The starting design is a 73-residue minibinder that lays a strand and a helix against its target, a dynein light chain from Ascaridoidea. All structures and binding effects described here are computed, and none is measured.

Target sequence: MAFTKQTAVTLKSVDMAYERAMVAEAVAKNQILLEDSNEATIARAIKRRFDDLYGPSWQCVVGKSFGCYVTHQLNQFTHFYIGDYAVLLYKSV

Starting design: GKLVNVIQVKLKNKKSKDEDDYILITHEVRPEDFNEKHVKLYAKIYRDLRKDDPDVEVEVEPKILTEEELEAQ

The binder's second strand pairs with the target's N-terminal segment at Phe3 and runs past its Lys29 and Leu33. The binder's first helix lies along a target helix, from Tyr18 to Asn30, and its Asp48 forms a salt bridge with the target's Arg49. Each mutant is made from the running best, initially this design, and compared with it.

What does I25H do in the second strand? The modelled interface deteriorates sharply. Ile25 rests against the target's Lys29 and Leu33, whereas the histidine mutant cannot be placed reliably. A polar ring is probably a poor partner for leucine and the hydrocarbon stem of lysine.

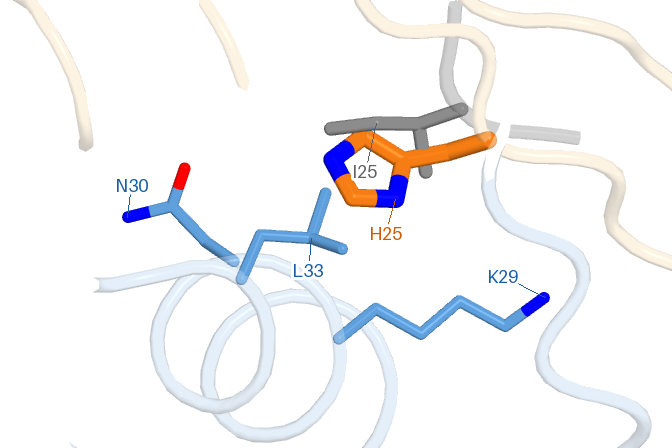
I25H beside the target's Lys29, Asn30 and Leu33, with the old side chain gray, the new one orange and target residues blue. Dashes in these pictures mark polar contacts in a single prediction; a bond that most other predictions lack is treated as absent in the text.

How does L49Y fare in the first helix? It is strongly disfavored by the calculation. The binder's Leu49 nestles among the target's Ala26, Val27 and Asn30, and with tyrosine no dependable binding arrangement emerges. The large, rigid ring may not fit that space.

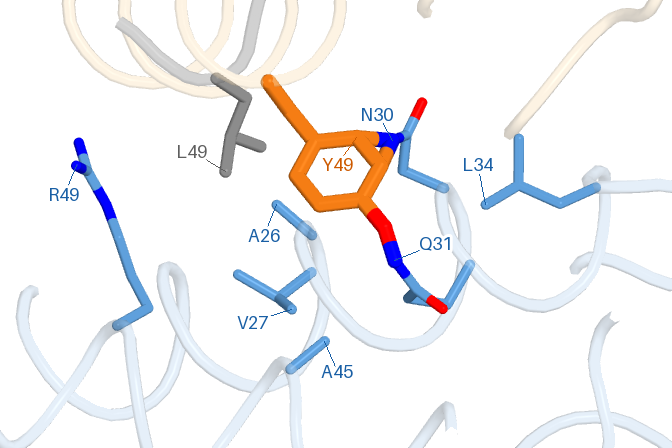
L49Y with the target's Ala26, Val27, Asn30 and Arg49.

What about R50Y, one position along? Predicted affinity is essentially unchanged. Tyrosine keeps arginine's hydrogen bond to the target's Asn30 and also leans against that residue, while the binder's Ile23 loses the target's Leu33 and its Leu49 loses Val27. Gain and losses may cancel, and Arg50 stays.

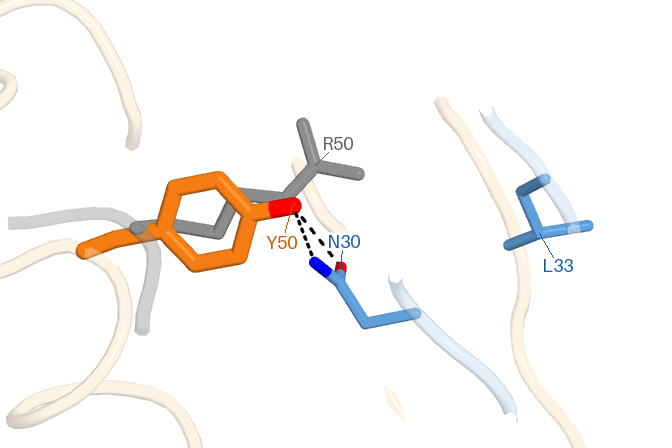
R50Y near the target's Asn30 and Leu33.

And R50Q at the same position? This substitution is expected to hurt. The mutant's placement is uncertain, so the hydrogen bond to the target's Asn30 cannot be confirmed. Since uncharged tyrosine is tolerated, glutamine more likely lacks reach or bulk than a needed charge.

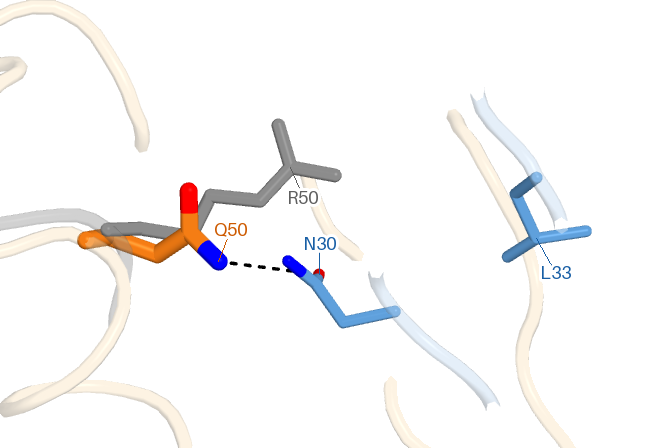
R50Q near the target's Asn30 and Leu33.

What follows from H27W in the second strand? Predicted affinity is far lower. His27 hydrogen-bonds to the target's Glu25 and fits against Ala26 and Lys29. The tryptophan mutant has no trustworthy docked position, which suggests that the double ring crowds a close fit.

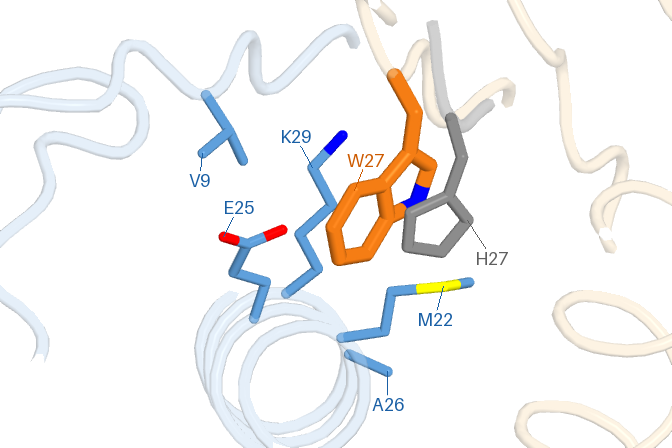
H27W with the target's Met22, Glu25, Ala26 and Lys29.

How does the first helix respond to Y46K? The calculation disfavors it heavily. Tyr46 covers the target's small Ala26, and with lysine the model settles on no clear complex. Replacing an aromatic surface with a positive charge, near the target's Lys29, is a plausible cause.

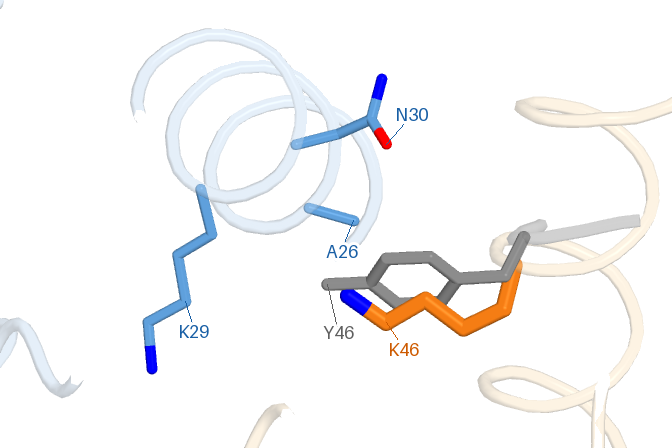
Y46K, laid onto the earlier design's pose, with the target's Ala26, Lys29 and Asn30.

What does L24F bring to the second strand? The modelled interface is about as good as before. Leu24 shares a backbone hydrogen bond with the target's Phe3, which phenylalanine only grazes, and the binder's His27 loses contact with the target's Glu25. Neither interaction appears essential, and the starting design remains the running best.

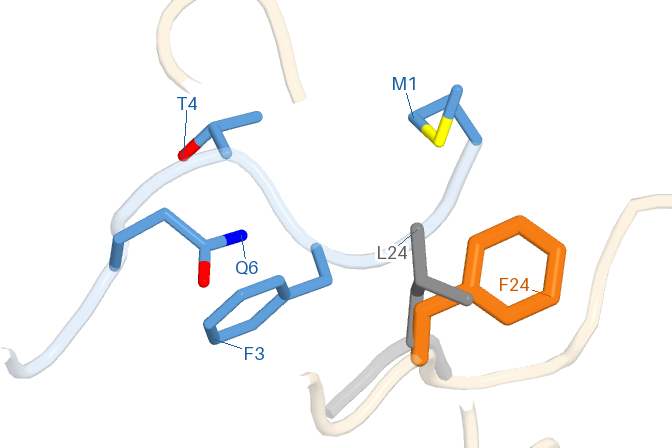
L24F beside the target's Met1, Phe3, Thr4 and Gln6.

What happens with T26E, on the same strand? The modelled interface improves, and this mutant becomes the running best. Like threonine, glutamate hydrogen-bonds to the target's Gln6 and, through the backbone, to Lys29. Its longer side chain also lies against Gln6, which may account for the gain.

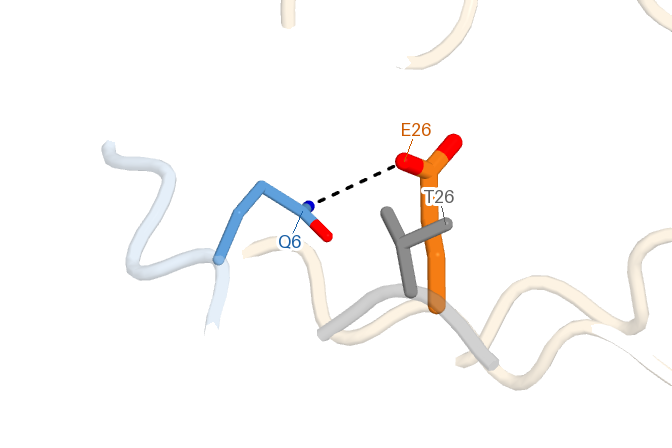
T26E next to the target's Gln6.

How does I23K, also on this strand, turn out? Predicted affinity is higher, so Lys23 joins Glu26 in the running best. Isoleucine touches the target's Phe3 and Leu33, while lysine keeps only Leu33, presumably through its hydrocarbon stem. The binder's Asp18, Asp20 and Tyr22 also lose contacts with the target's Met1 and Ala2. These losses do not explain the gain, but they suggest that the target's N-terminal tip is dispensable.

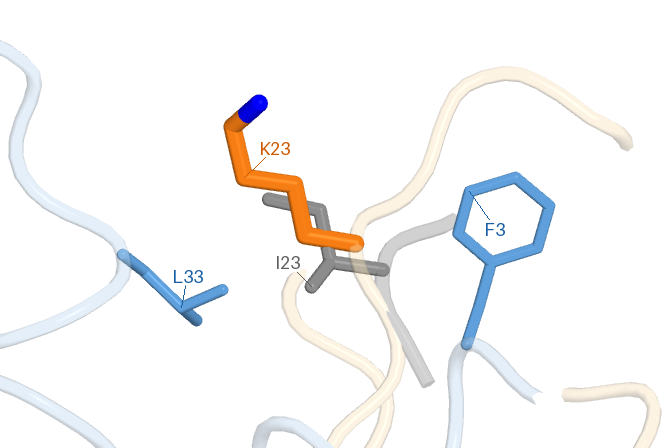
I23K with the target's Phe3 and Leu33.

What comes of L11F, I25M and R30N together? The combination is expected to hurt badly. In the first strand, Phe11 presses on the target's Leu33, which leucine only brushes, and Met25 keeps isoleucine's contacts with Lys29 and Leu33. In a loop, the binder's Asn30 gives up arginine's hold on the target's Tyr18.

Elsewhere the binder's His38 engages the target's Tyr18 and its Ile45 reaches Met22, but its His27 leaves Ala26, Asp33 stops resting on Tyr18, and Lys37 loses its salt bridge to Glu19. No single substitution can be blamed.

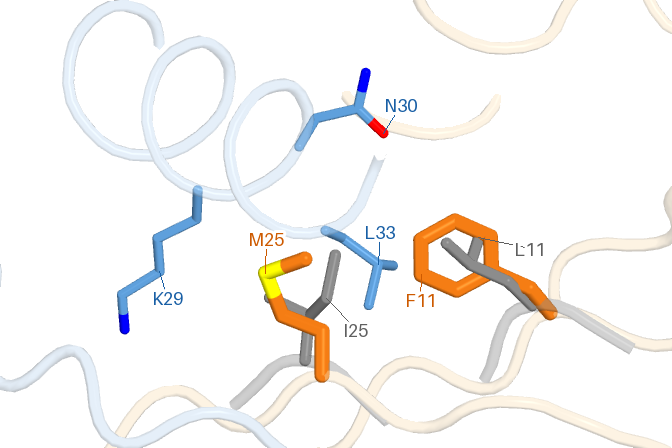
I25M and L11F with the target's Lys29, Asn30 and Leu33.

What is the effect of L41M in the first helix? The calculation shows no real preference, so leucine is kept. Both side chains lie against the target's Glu19 and Met22, as suits their similar size and nonpolar character. Added contacts from the binder's Tyr22 and Leu24 to the target's Ala2 and Thr4 bring no evident benefit.

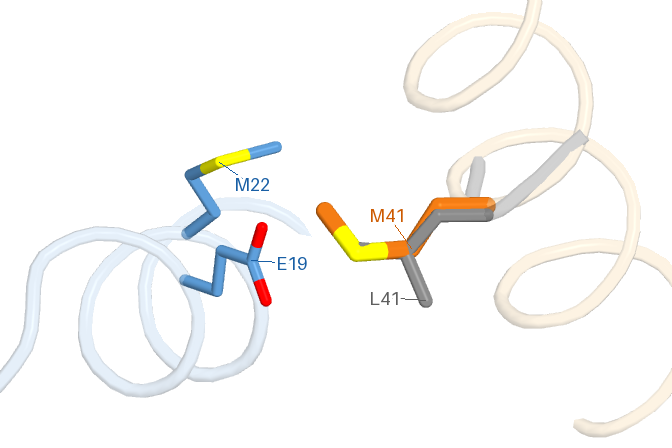
L41M against the target's Glu19 and Met22.

How does L11D play out in the first strand? The modelled interface deteriorates severely. Leu11 only skims the target's Asn30 and Leu33, yet the aspartate mutant cannot be docked convincingly. Such light contacts hardly explain the loss. Aspartate is poorly suited to strands and nonpolar surroundings, so it may disturb the binder's own fold.

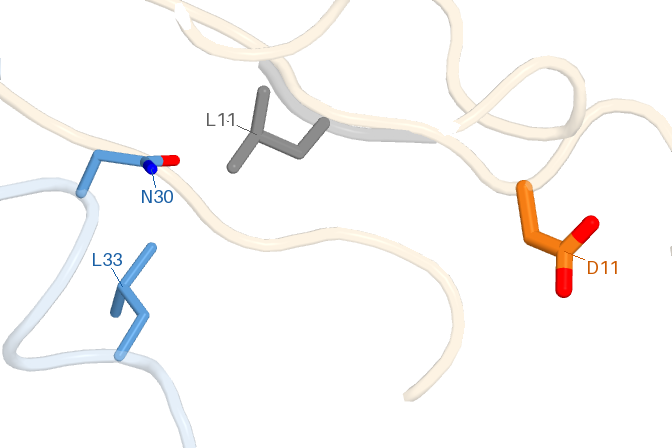
L11D, laid onto the earlier design's pose, near the target's Asn30 and Leu33.

What do R30L, Y42R and E71P do in combination? Predicted affinity is much lower. The binder's Leu30 lacks arginine's contact with the target's Tyr18, and Pro71, in the second helix, loses a faint touch on the target's Lys5. Tyr42 rests on the target's Met22, whereas Arg42 brings a positive charge close to its Lys29. The binder's His27 also leaves the target's Ala26, and its Lys37 parts from Glu19. Repulsion may contribute, but its effect is not isolated.

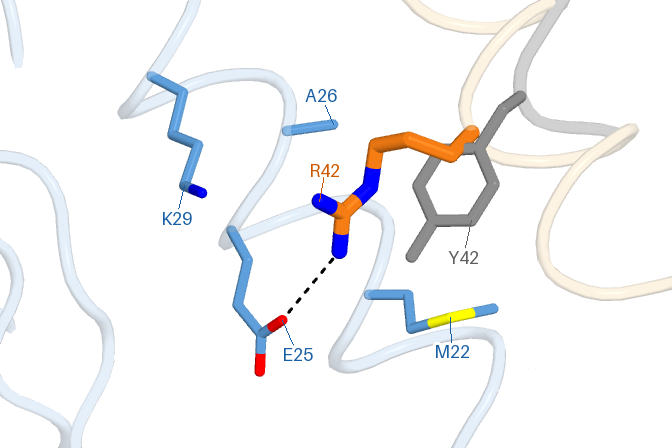
Y42R with the target's Met22, Glu25, Ala26 and Lys29.

What does L49I do in the first helix? It is favored by the calculation and enters the running best. Leucine at this stage touches the target's Val27, Asn30 and Arg49, while isoleucine sits against Ala26, Val27 and Asn30. The binder's Ile25 gains the target's Asn30 and its Ile45 gains Met22, although the salt bridge from its Lys37 to Glu19 goes. Branching closer to the backbone seems to seat the helix more snugly.

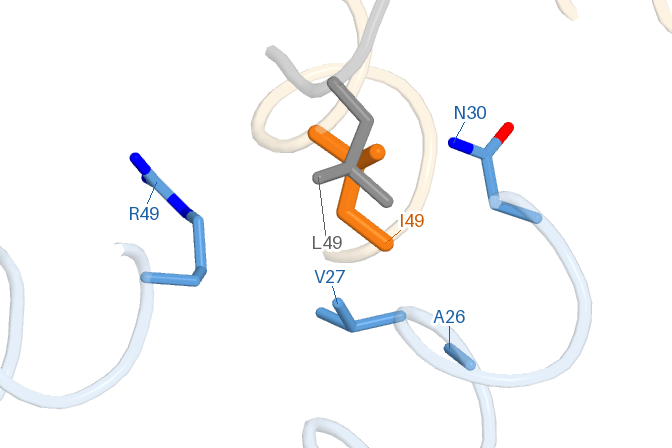
L49I among the target's Ala26, Val27, Asn30 and Arg49.

And I49N at that position? It is expected to hurt greatly. Isoleucine's fit against the target's Ala26, Val27 and Asn30 gives way to a complex too uncertain to interpret. Asparagine is similar in size but polar, so, taken with the tyrosine result, this site appears to need both modest bulk and a nonpolar surface.

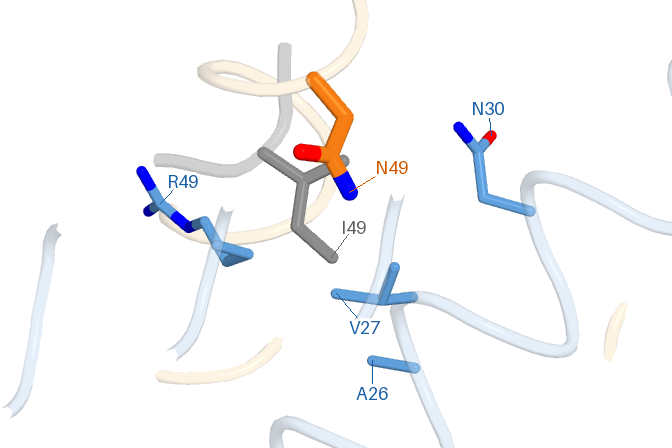
I49N among the target's Ala26, Val27, Asn30 and Arg49.

How does L41M behave with Ile49 in place? Predicted affinity again holds about level. Methionine matches leucine's contacts with the target's Glu19 and Met22, so the site seems to accept either, and the running best keeps Leu41.

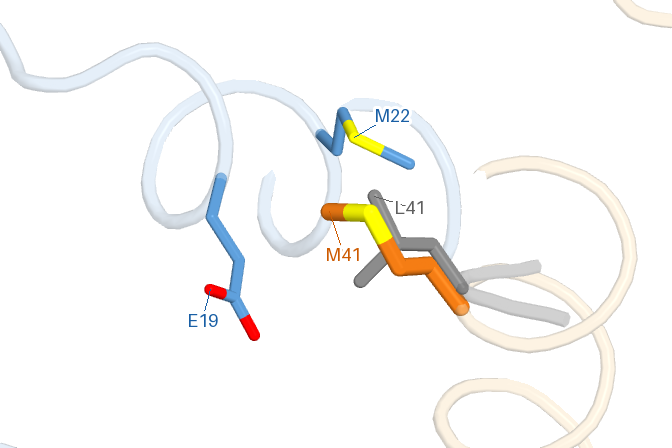
L41M with the target's Glu19 and Met22.

What results from E26T, D33V and A72V together? The modelled interface improves, making this mutant the running best. Glu26 by now has no steady contact with the target's Gln6, and the restored threonine keeps the backbone hydrogen bond to Lys29. In the loop, Val33 loses aspartate's hydrogen bond to the target's Tyr18 but still rests against it, a reasonable pairing of nonpolar side chain and ring. Binder position 72 has no lasting target contact with either residue. The credit cannot be divided among the substitutions.

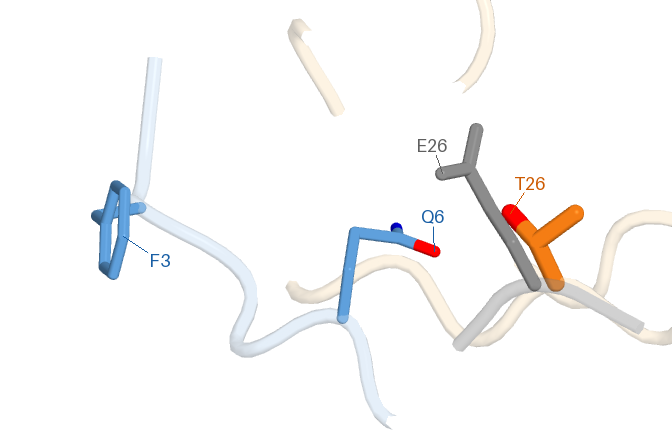
E26T near the target's Phe3 and Gln6.

This mutant is the best overall, with a confidently modelled interface and a predicted affinity far higher than at the start. It carries I23K, D33V, L49I and A72V, with position 26 back to threonine.

Final design: GKLVNVIQVKLKNKKSKDEDDYKLITHEVRPEVFNEKHVKLYAKIYRDIRKDDPDVEVEVEPKILTEEELEVQ

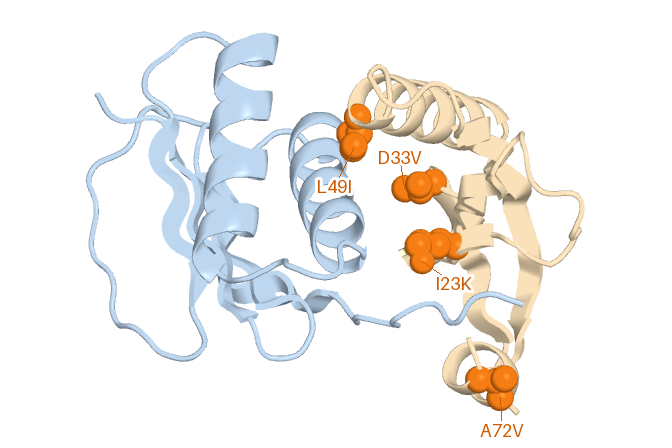
The whole final complex, with the target pale blue, the binder pale orange and side chains that differ from the start as orange spheres.

The predictions favor a binder that covers the target's helix from Tyr18 to Leu33 with closely fitted, largely nonpolar side chains. On the binder's helix, position 49 does best with isoleucine against the target's Ala26, Val27 and Asn30, and Tyr46 covers Ala26. The binder's His38, Tyr42, Ile45 and a leucine or methionine at 41 surround the target's Met22. Position 50 favors a long hydrogen-bonding side chain, arginine or tyrosine, for the target's Asn30. The binder's Asp48 keeps its salt bridge to the target's Arg49, though it is never varied.

On the binder's strand, the predictions favor nonpolar Ile25 and Lys23 beside the target's Leu33, and the compact ring of His27 against its Ala26 and Lys29. Position 26 supplies a backbone hydrogen bond with either threonine or glutamate. Contacts with the target's N-terminal tip, and the salt bridge to its Glu19, appear optional.

The calculations argue against larger rings at binder positions 27 and 49, against histidine at 25, asparagine at 49 and glutamine at 50, and against lysine at 46 or aspartate at 11. More tentatively, they also discourage placing a positive charge next to the target's Lys29.